Biochemist: The target is a SnoaL-like domain-containing protein from an Actinomycetes bacterium, and the binder is an antibody Fv.

Target: MMAHMKPIETAKRYIELFNARKFTEMGELFAEDSLWESPSDTPATRGRDAIIDRYSAMAETITDMQMTDARFYELDNVVIVEMQTSNPDGPVGRVVDVFDIDNEGRISRMTGYAGPPRLS

Starting design: VH: EVQLVQSGAEVKKPGESLKISCKGSGYRFKKYWIGWVRQMPGKGLEWMGVIEVYFDQARYSPSFQGQVTISADKSISTAYLQWSSLKASDTAMYYCARALIERLYSGNDYYLAVWGKGTTVTVSS VL: QSVLTQPPSASGTPGQRVTISCSGSSSNFGGSYVYWYQQLPGTAPKLFIYRNNKRPSGVPDRFSGSKSGTSASLAISGLRSEDEADYYCAANDVSLRVFVFGTGTKVTVL

This is the structural model for those sequences.
């Protein structure tokens, strides 16, 4: 199998694959028993396949959205990414994703937080 | 073509239960959200709530919380609006609409894109 | 309480330009796009404007939308008899986590 990626490289690859809508490849970044949660609005999703199905469903309803302007913060096996969600008309929201990366270089937990775009 | 077909007009008495339906076709029903809108006779549009069909998770306007139940059956591509005990003040037109989402991770940024033709509910003694 | 306020009516003669205002707050217009719906008599509402100023396919280009601060506007250029309808603005209210319709404006063609 492939060598382990550094935690920050895993987070960068996640964004690349999400933006390309390559969810099968994105699933390879997640541990088999990984957890995805968004505490504000959605139930937690456990397991690689369930996470990919959830992303696929969301992406179909917002087909022109991209994650842009990412800023990365890495400490040990944790990566925090602050970014915008944008469509061709500009920013539509802000997102912070917190990635917990296991010893095999896979995402074991991802916690997403969202807010509205900045006013004016 | 994306279509939402709503159940037929209802004439009921106060205290009776009612479940009206909204069947989606021409798209992958479980992937989208369905909103419900009330319009009382001669009045404007009132948002009642929305259901994220994939997770069977409904959210309600504060004015309607506890007054109605919003649900869906993915196997038959149908959303429902339900009352346990109707009141005369429930007399209105009820629309369903397919919602489109503007933001990731949030259920509070959407709009109602495709509408059903409505179900008239009349509640009188 | 989230409220989007519209004038109750507006009117014009065929060929005129009619504008409809929609007044909101920082919690809805500051955090949301504005949407506009046309409701012809006896029919369901139809989306006419999304994301402040975009028209869905099939909506005539004489309809235009704008948003500035806590105010939004729908303009109808070259008014026609078929434009006689009720018009509603709408937005999400981020603070209350609700979707909100405006009070509605009846457009009459004289």
């Amino acid at each position: 199998m492939m060598a382990h990626m550094k935690p920050i490289e895993t987070a960068k690859r996640y964004i690349e694959l999400f933006n390309a809508r390559k969810f099968t490849e994105m699933g390879e970044l997640f541990a088999e028993d990984s957890l995805w949660e968004s505490p504000s609005d959605t139930p937690a999703t456990r397991g690689r396949d369930a996470i990919i199905d959830r992303y696929s469903a969301m992406a179909e309803t917002i087909t022109d959205m991209q994650m842009t302007d990412a800023r990365f913060y890495e400490l040990d096996n944790v990566v925090i990414v602050e970014m915008q969600t944008s469509n061709p008309d500009g920013p539509v929201g802000r997102v912070v994703d917190v990635f917990d990366i296991d010893n095999e270089g896979r995402i074991s937990r991802m916690t997403g937080y969202a807010g509205p775009p900045r006013l004016s | 073509e994306v279509q939402l077909v709503q159940s037929g007009a209802e004439v009921k008495k106060p205290g009776e239960s009612l479940k009206i339906s909204c069947k989606g076709s021409g798209y992958r029903f479980k992937k989208y959200w369905i909103g419900w809108v009330r319009q009382m006779p001669g009045k404007g549009l009132e948002w009642m709530g929305v259901i994220e069909v994939y997770f069977d998770q409904a959210r309600y306007s504060p004015s309607f919380q506890g007054q109605v139940t919003i649900s869906a059956d993915k196997s038959i591509s149908t959303a429902y609006l339900q009352w346990s005990s109707l009141k005369a003040s429930d007399t209105a037109m009820y629309y369903c609409a397919r919602a489109l989402i503007e933001r990731l991770y949030s259920g509070n940024d959407y709009y109602l894109a495709v509408w059903g033709k409505g179900t008239t509910v009349t509640v009188s003694s | 309480q989230s409220v989007l306020t519209q004038p109750p009516s507006a009117s014009g003669t065929p060929g005129q330009r009619v504008t409809i205002s929609c007044s909101g707050s920082s919690s809805n217009f500051g955090g949301s796009y504005v949407y506009w719906y046309q409701q012809l008599p006896g029919t369901a509402p139809k989306l006419f404007i999304y994301r402040n100023n975009k028209r869905p396919s099939g909506v005539p280009d004489r309809f235009s939308g704008s948003k500035s601060g806590t105010s939004a506007s729908l303009a109808i250029s070259g008014l026609r008899s078929e434009d006689e309808a009720d018009y509603y603005c709408a937005a999400n209210d981020v603070s209350l986590r609700v979707f909100v319709f405006g009070t509605g404006t009846k457009v009459t063609v004289l």

How does the antibody sit?

Structural biologist: Numbering runs sequentially along each chain; HC and LC mark the antibody's heavy and light chains, and unprefixed residues are the target's. HC Y105 in CDR-H3 lies against the strands at W36, V95 and A114 and hydrogen-bonds to D97, while HC L104 meets M58 and M65. CDR-H1 and CDR-H2 cover the helix from D53 to T61. Salt bridges join HC R28 to E60, LC R51 to D64, LC K54 to D89 and LC R97 to D41. All structures and outcomes here are model predictions, untested by experiment.

Biochemist: What does the first trial, HC F55->R + HC I101->L, do?

Structural biologist: It is predicted to stabilize the complex and becomes the parent, the design that further edits build on. The phenylalanine rests on P43 and R54; arginine bonds to the P43 backbone and pairs with D41, despite the like charge of R54. HC L101 keeps the I62 contact and adds packing and a backbone hydrogen bond with T61. LC R97 loses D41. Either edit could supply the gain.

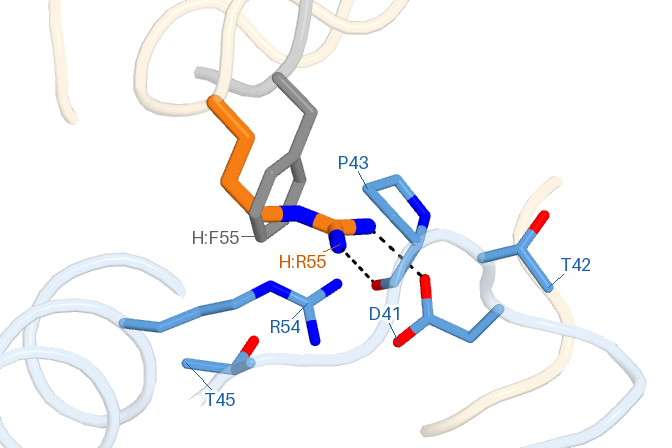
HC F55->R beside D41, P43 and R54, with the old side chain gray, the new one orange and target residues blue. Here and below, any dashes link polar atoms that lie close in one sampled model; the text goes by what most predictions agree on, which may be fewer bonds.

Biochemist: And HC Y54->F + HC Y105->R?

Structural biologist: The calculation is indifferent, so the parent stays. Without its hydroxyl, HC F54 loses the D53 hydrogen bond. HC R105 still lies against W36 and V95, forms a salt bridge with D97 and bonds to Y14 and Y55, perhaps compensating for the lost ring.

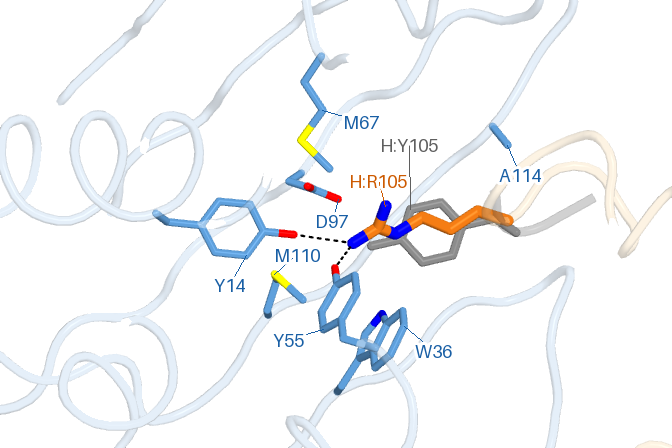
HC Y105->R among Y14, W36, Y55 and D97.

Biochemist: What about HC Y32->W + HC R55->Y?

Structural biologist: That pair is disfavored and dropped. HC W32 keeps contact with E60 and T61. HC Y55 bonds to T45 but gives up the D41 salt bridge and the P43 backbone bond, plausibly the greater cost.

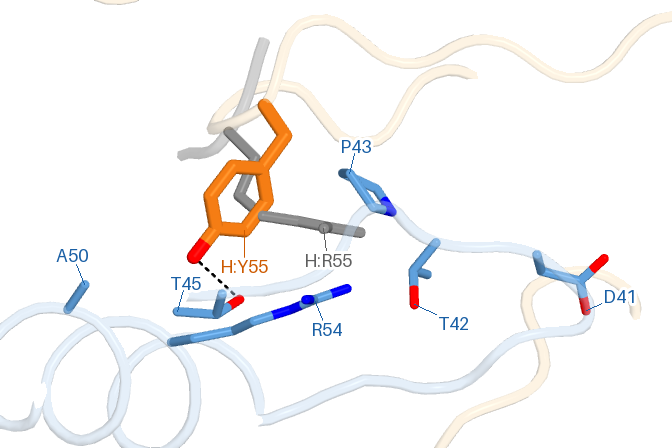
HC R55->Y near D41, P43, T45 and R54.

Biochemist: How does HC Y54->D + HC L101->E fare?

Structural biologist: It is predicted to destabilize the complex severely. No reliable arrangement emerges, so I can only reason from the parent: one carboxylate would approach acidic D53, and the other would replace a leucine against hydrophobic I62.

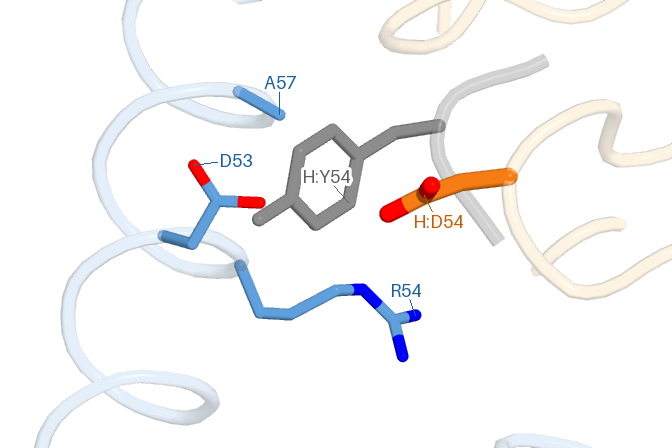
HC Y54->D with D53, R54 and A57.

Biochemist: And HC K31->R + HC Y54->S?

Structural biologist: Predicted stability is about level, and neither is kept. HC R31 adds an E60 salt bridge, while HC S54 loses the tyrosine's hold on D53 and R54 and only grazes A57. A gain and a loss may cancel.

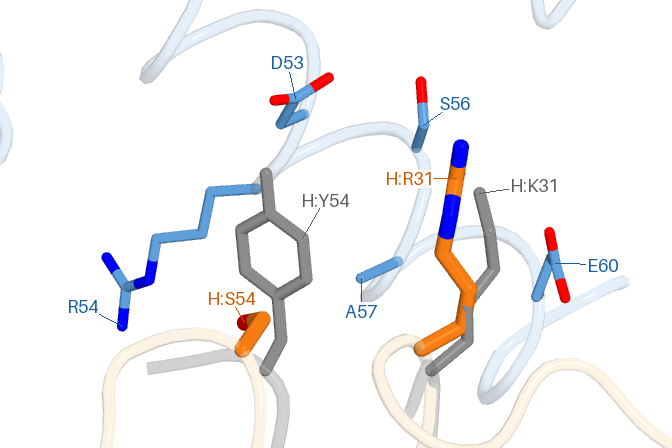
HC K31->R and HC Y54->S along D53, A57 and E60.

Biochemist: What happens with HC Y32->H + HC L100->Q + HC G107->P?

Structural biologist: The calculation favors it, making it the new parent. HC H32 still touches E60 but loses the tyrosine's bond to its backbone. HC Q100 hydrogen-bonds to the T61 backbone, which a leucine side chain cannot do. HC P107 meets D41 where glycine has no steady contact, and may also stiffen the loop. Their contributions cannot be separated.

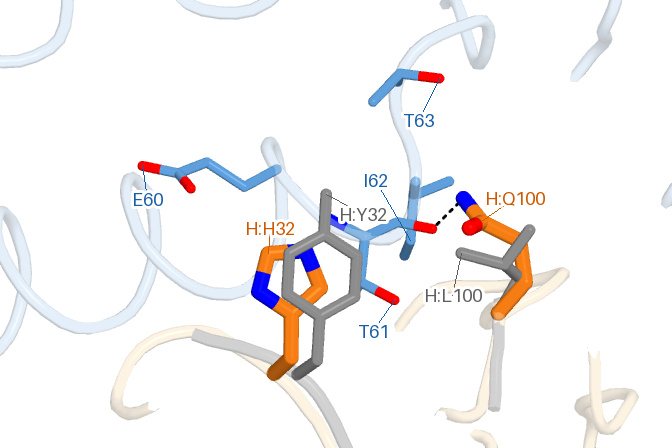
HC Y32->H and HC L100->Q beside E60 and T61.

Biochemist: Then HC K31->V + LC K54->R?

Structural biologist: It comes out neutral, leaving the parent in place. Valine covers A57 and E60 as lysine does and adds a backbone bond to T61, while LC R54 preserves the D89 salt bridge. Elsewhere, HC E52 and HC R59 lose their salt bridges.

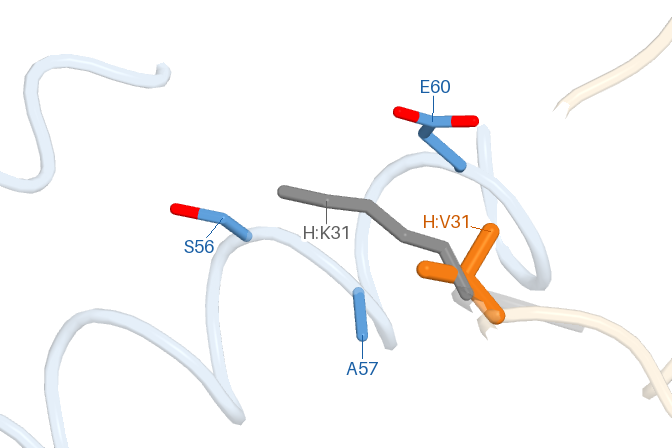
HC K31->V against S56, A57 and E60.

Biochemist: How about HC R55->L + LC Y33->T?

Structural biologist: This is strongly disfavored. Leucine touches P43 but cannot reproduce arginine's polar bonds to that loop, and the short threonine no longer reaches V92. Both losses may matter, though removing HC R55 again accompanies a setback.

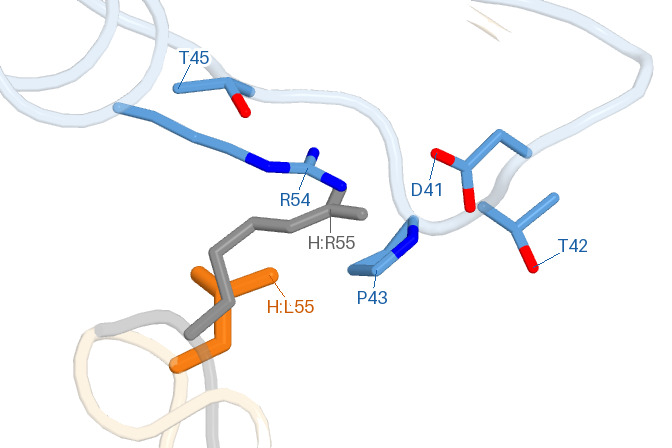
HC R55->L near D41, P43 and R54.

Biochemist: And HC Y105->H + LC Y33->I?

Structural biologist: The prediction hardly changes, so the parent stands. The antibody shifts, with HC H105 trading the W36 region for F18 and M67 while still bonding to D97. LC I33 retains V92. Tyrosine, arginine and histidine all engage D97 and V95, which may explain the tolerance at HC 105.

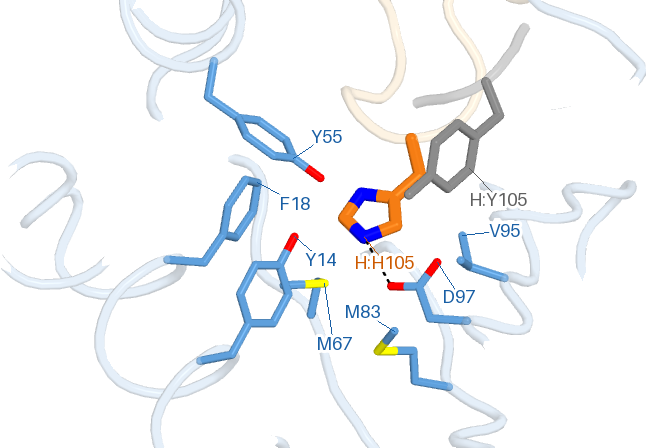
HC Y105->H among F18, M67, V95 and D97.

Biochemist: What comes of HC V53->L + LC K54->R?

Structural biologist: It is predicted to stabilize the complex, and both edits join the parent. The contacts don't explain why. Neither residue at HC 53 steadily touches the target, and LC R54 simply keeps D89. HC R55 gains packing on P43, but polar contacts elsewhere disappear. Leucine might reshape CDR-H2 indirectly.

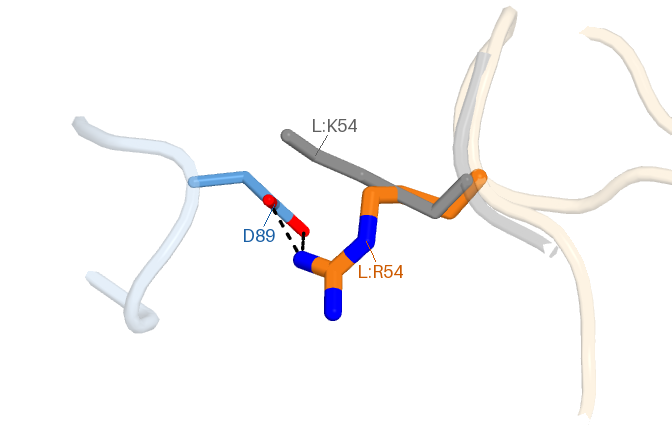
LC K54->R opposite D89.

Biochemist: What about HC Q100->D + HC P107->G?

Structural biologist: The calculation disfavors it heavily. The shorter aspartate lacks glutamine's amide donor and loses the T61 backbone bond, and glycine abandons proline's contacts with S40 and D41. HC L101 also loses its backbone bond to T61, suggesting a wider disturbance of CDR-H3.

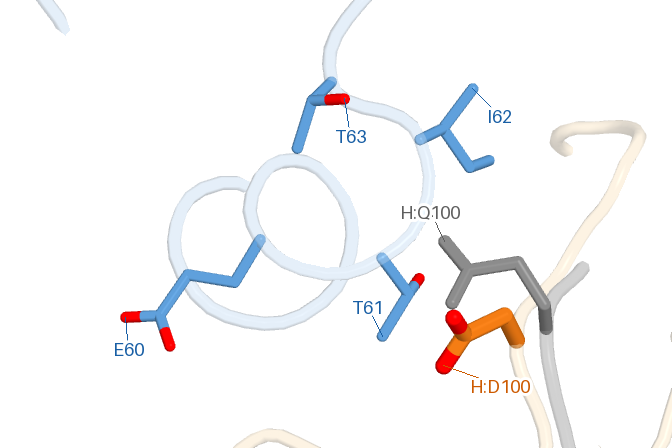
HC Q100->D beside T61 and I62.

Biochemist: And HC S106->E + LC N53->S?

Structural biologist: This trial is favored and becomes the parent. HC 106 only brushes A114 before and after, and LC 53 makes no steady contact either way. HC W33 gains packing on T61 and LC Y33 on R118, so the benefit may be indirect.

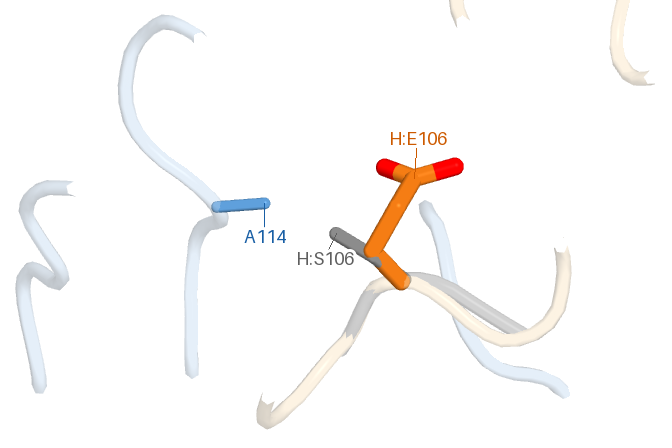
HC S106->E near A114.

Biochemist: How does HC K31->V + HC E102->T + HC N108->D do?

Structural biologist: A large destabilization is predicted. HC V31 keeps A57 and E60, HC T102 loses the glutamate's faint contacts with N87 and R118, and HC 108 stays off the target. Packing by HC W33, HC R55 and HC Q57 is lost, with no clear single culprit.

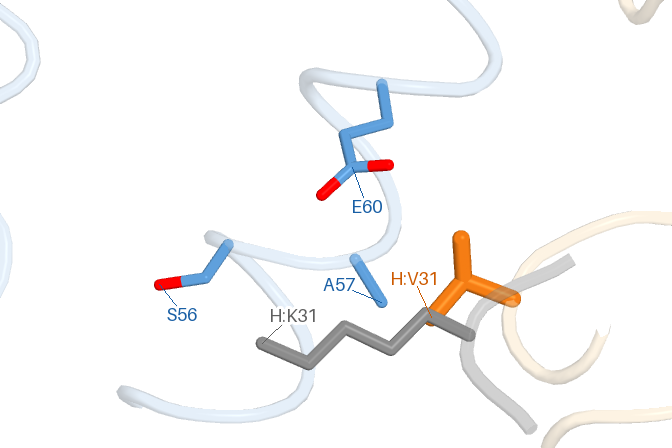
HC K31->V beside A57 and E60.

Biochemist: And HC A58->T + HC E102->T?

Structural biologist: It is disfavored, so the parent remains. HC 58 has no steady contact as either residue. HC T102 again withdraws from N87 and R118, and HC W33 leaves T61. New bonds from HC K31 and HC Y54 to D53 apparently don't compensate.

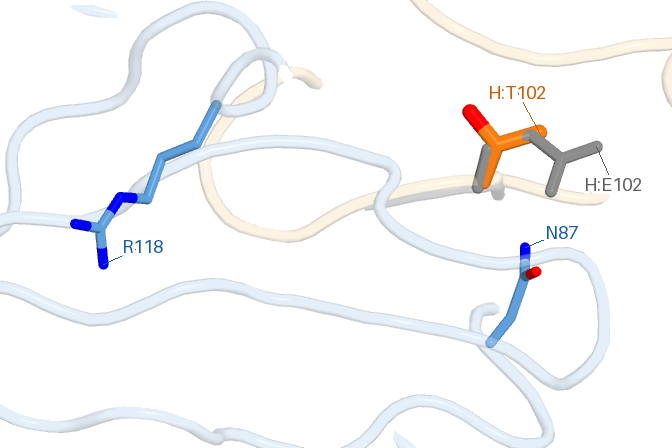
HC E102->T with N87 and R118.

Biochemist: What does HC E52->D + HC E102->T give?

Structural biologist: It too is predicted to destabilize the complex. The shorter HC D52 avoids the like charge of D41, but HC R55 loses its bonds to the D41 and P43 backbone. HC T102 again falls short of R118.

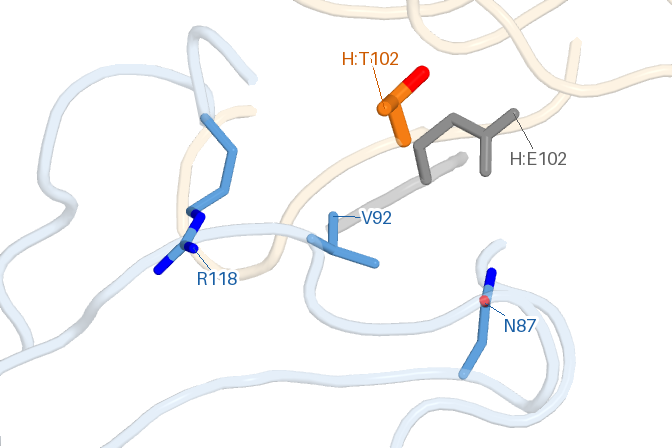
HC E102->T near N87, V92 and R118.

Biochemist: And HC K30->R + HC K31->V + HC E102->T?

Structural biologist: It is strongly disfavored. HC R30 gains a D53 salt bridge and HC V31 keeps its packing, but the contacts of HC W33 with T61 and HC Q57 with P43 vanish. Every trial containing HC E102->T loses ground, so the glutamate may support the loop or attract R118, although that edit never appears alone.

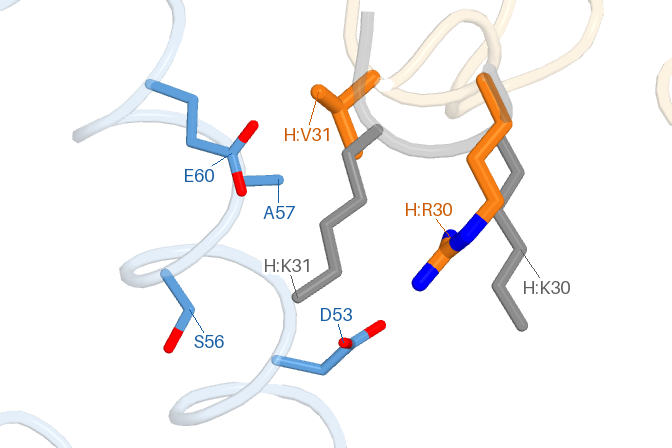
HC K30->R and HC K31->V along D53, A57 and E60.

Biochemist: Which design is best overall?

Structural biologist: The one carrying HC Y32->H + HC V53->L + HC F55->R + HC L100->Q + HC I101->L + HC S106->E + HC G107->P + LC N53->S + LC K54->R. The calculation favors it greatly over the start and models its interface confidently.

Final design: VH: EVQLVQSGAEVKKPGESLKISCKGSGYRFKKHWIGWVRQMPGKGLEWMGVIELYRDQARYSPSFQGQVTISADKSISTAYLQWSSLKASDTAMYYCARAQLERLYEPNDYYLAVWGKGTTVTVSS VL: QSVLTQPPSASGTPGQRVTISCSGSSSNFGGSYVYWYQQLPGTAPKLFIYRNSRRPSGVPDRFSGSKSGTSASLAISGLRSEDEADYYCAANDVSLRVFVFGTGTKVTVL

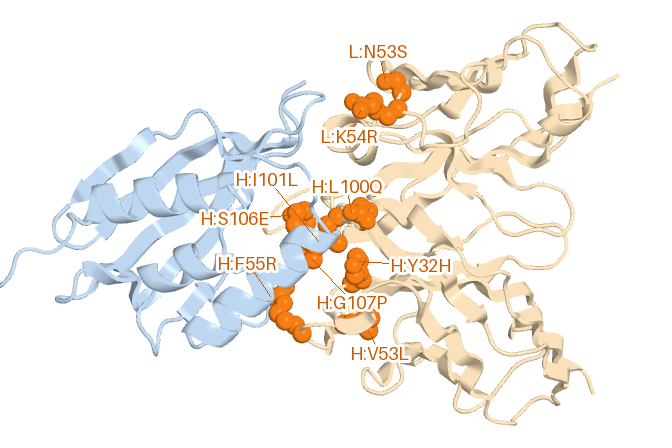
The final complex, with the target pale blue, the binder pale orange and changed side chains as orange spheres.

Biochemist: So what does this target want from a binder?

Structural biologist: The predictions favor basic side chains facing its acids: HC R55 at D41, HC R28 at E60, LC R51 at D64, and arginine or lysine at LC 54 for D89. HC 105 suits a bulky hydrogen-bond donor reaching D97, with leucines at HC 101 and HC 104 covering I62, M58 and M65. The favored combinations also have an amide at HC 100, proline at HC 107 and a sizeable side chain at LC 33.

They argue against acids at HC 54, HC 100 and HC 101, against uncharged replacements for HC R55, and against trading HC E102 for threonine, however slight its contacts look. Since the edits come in groups, each single-position preference remains an inference.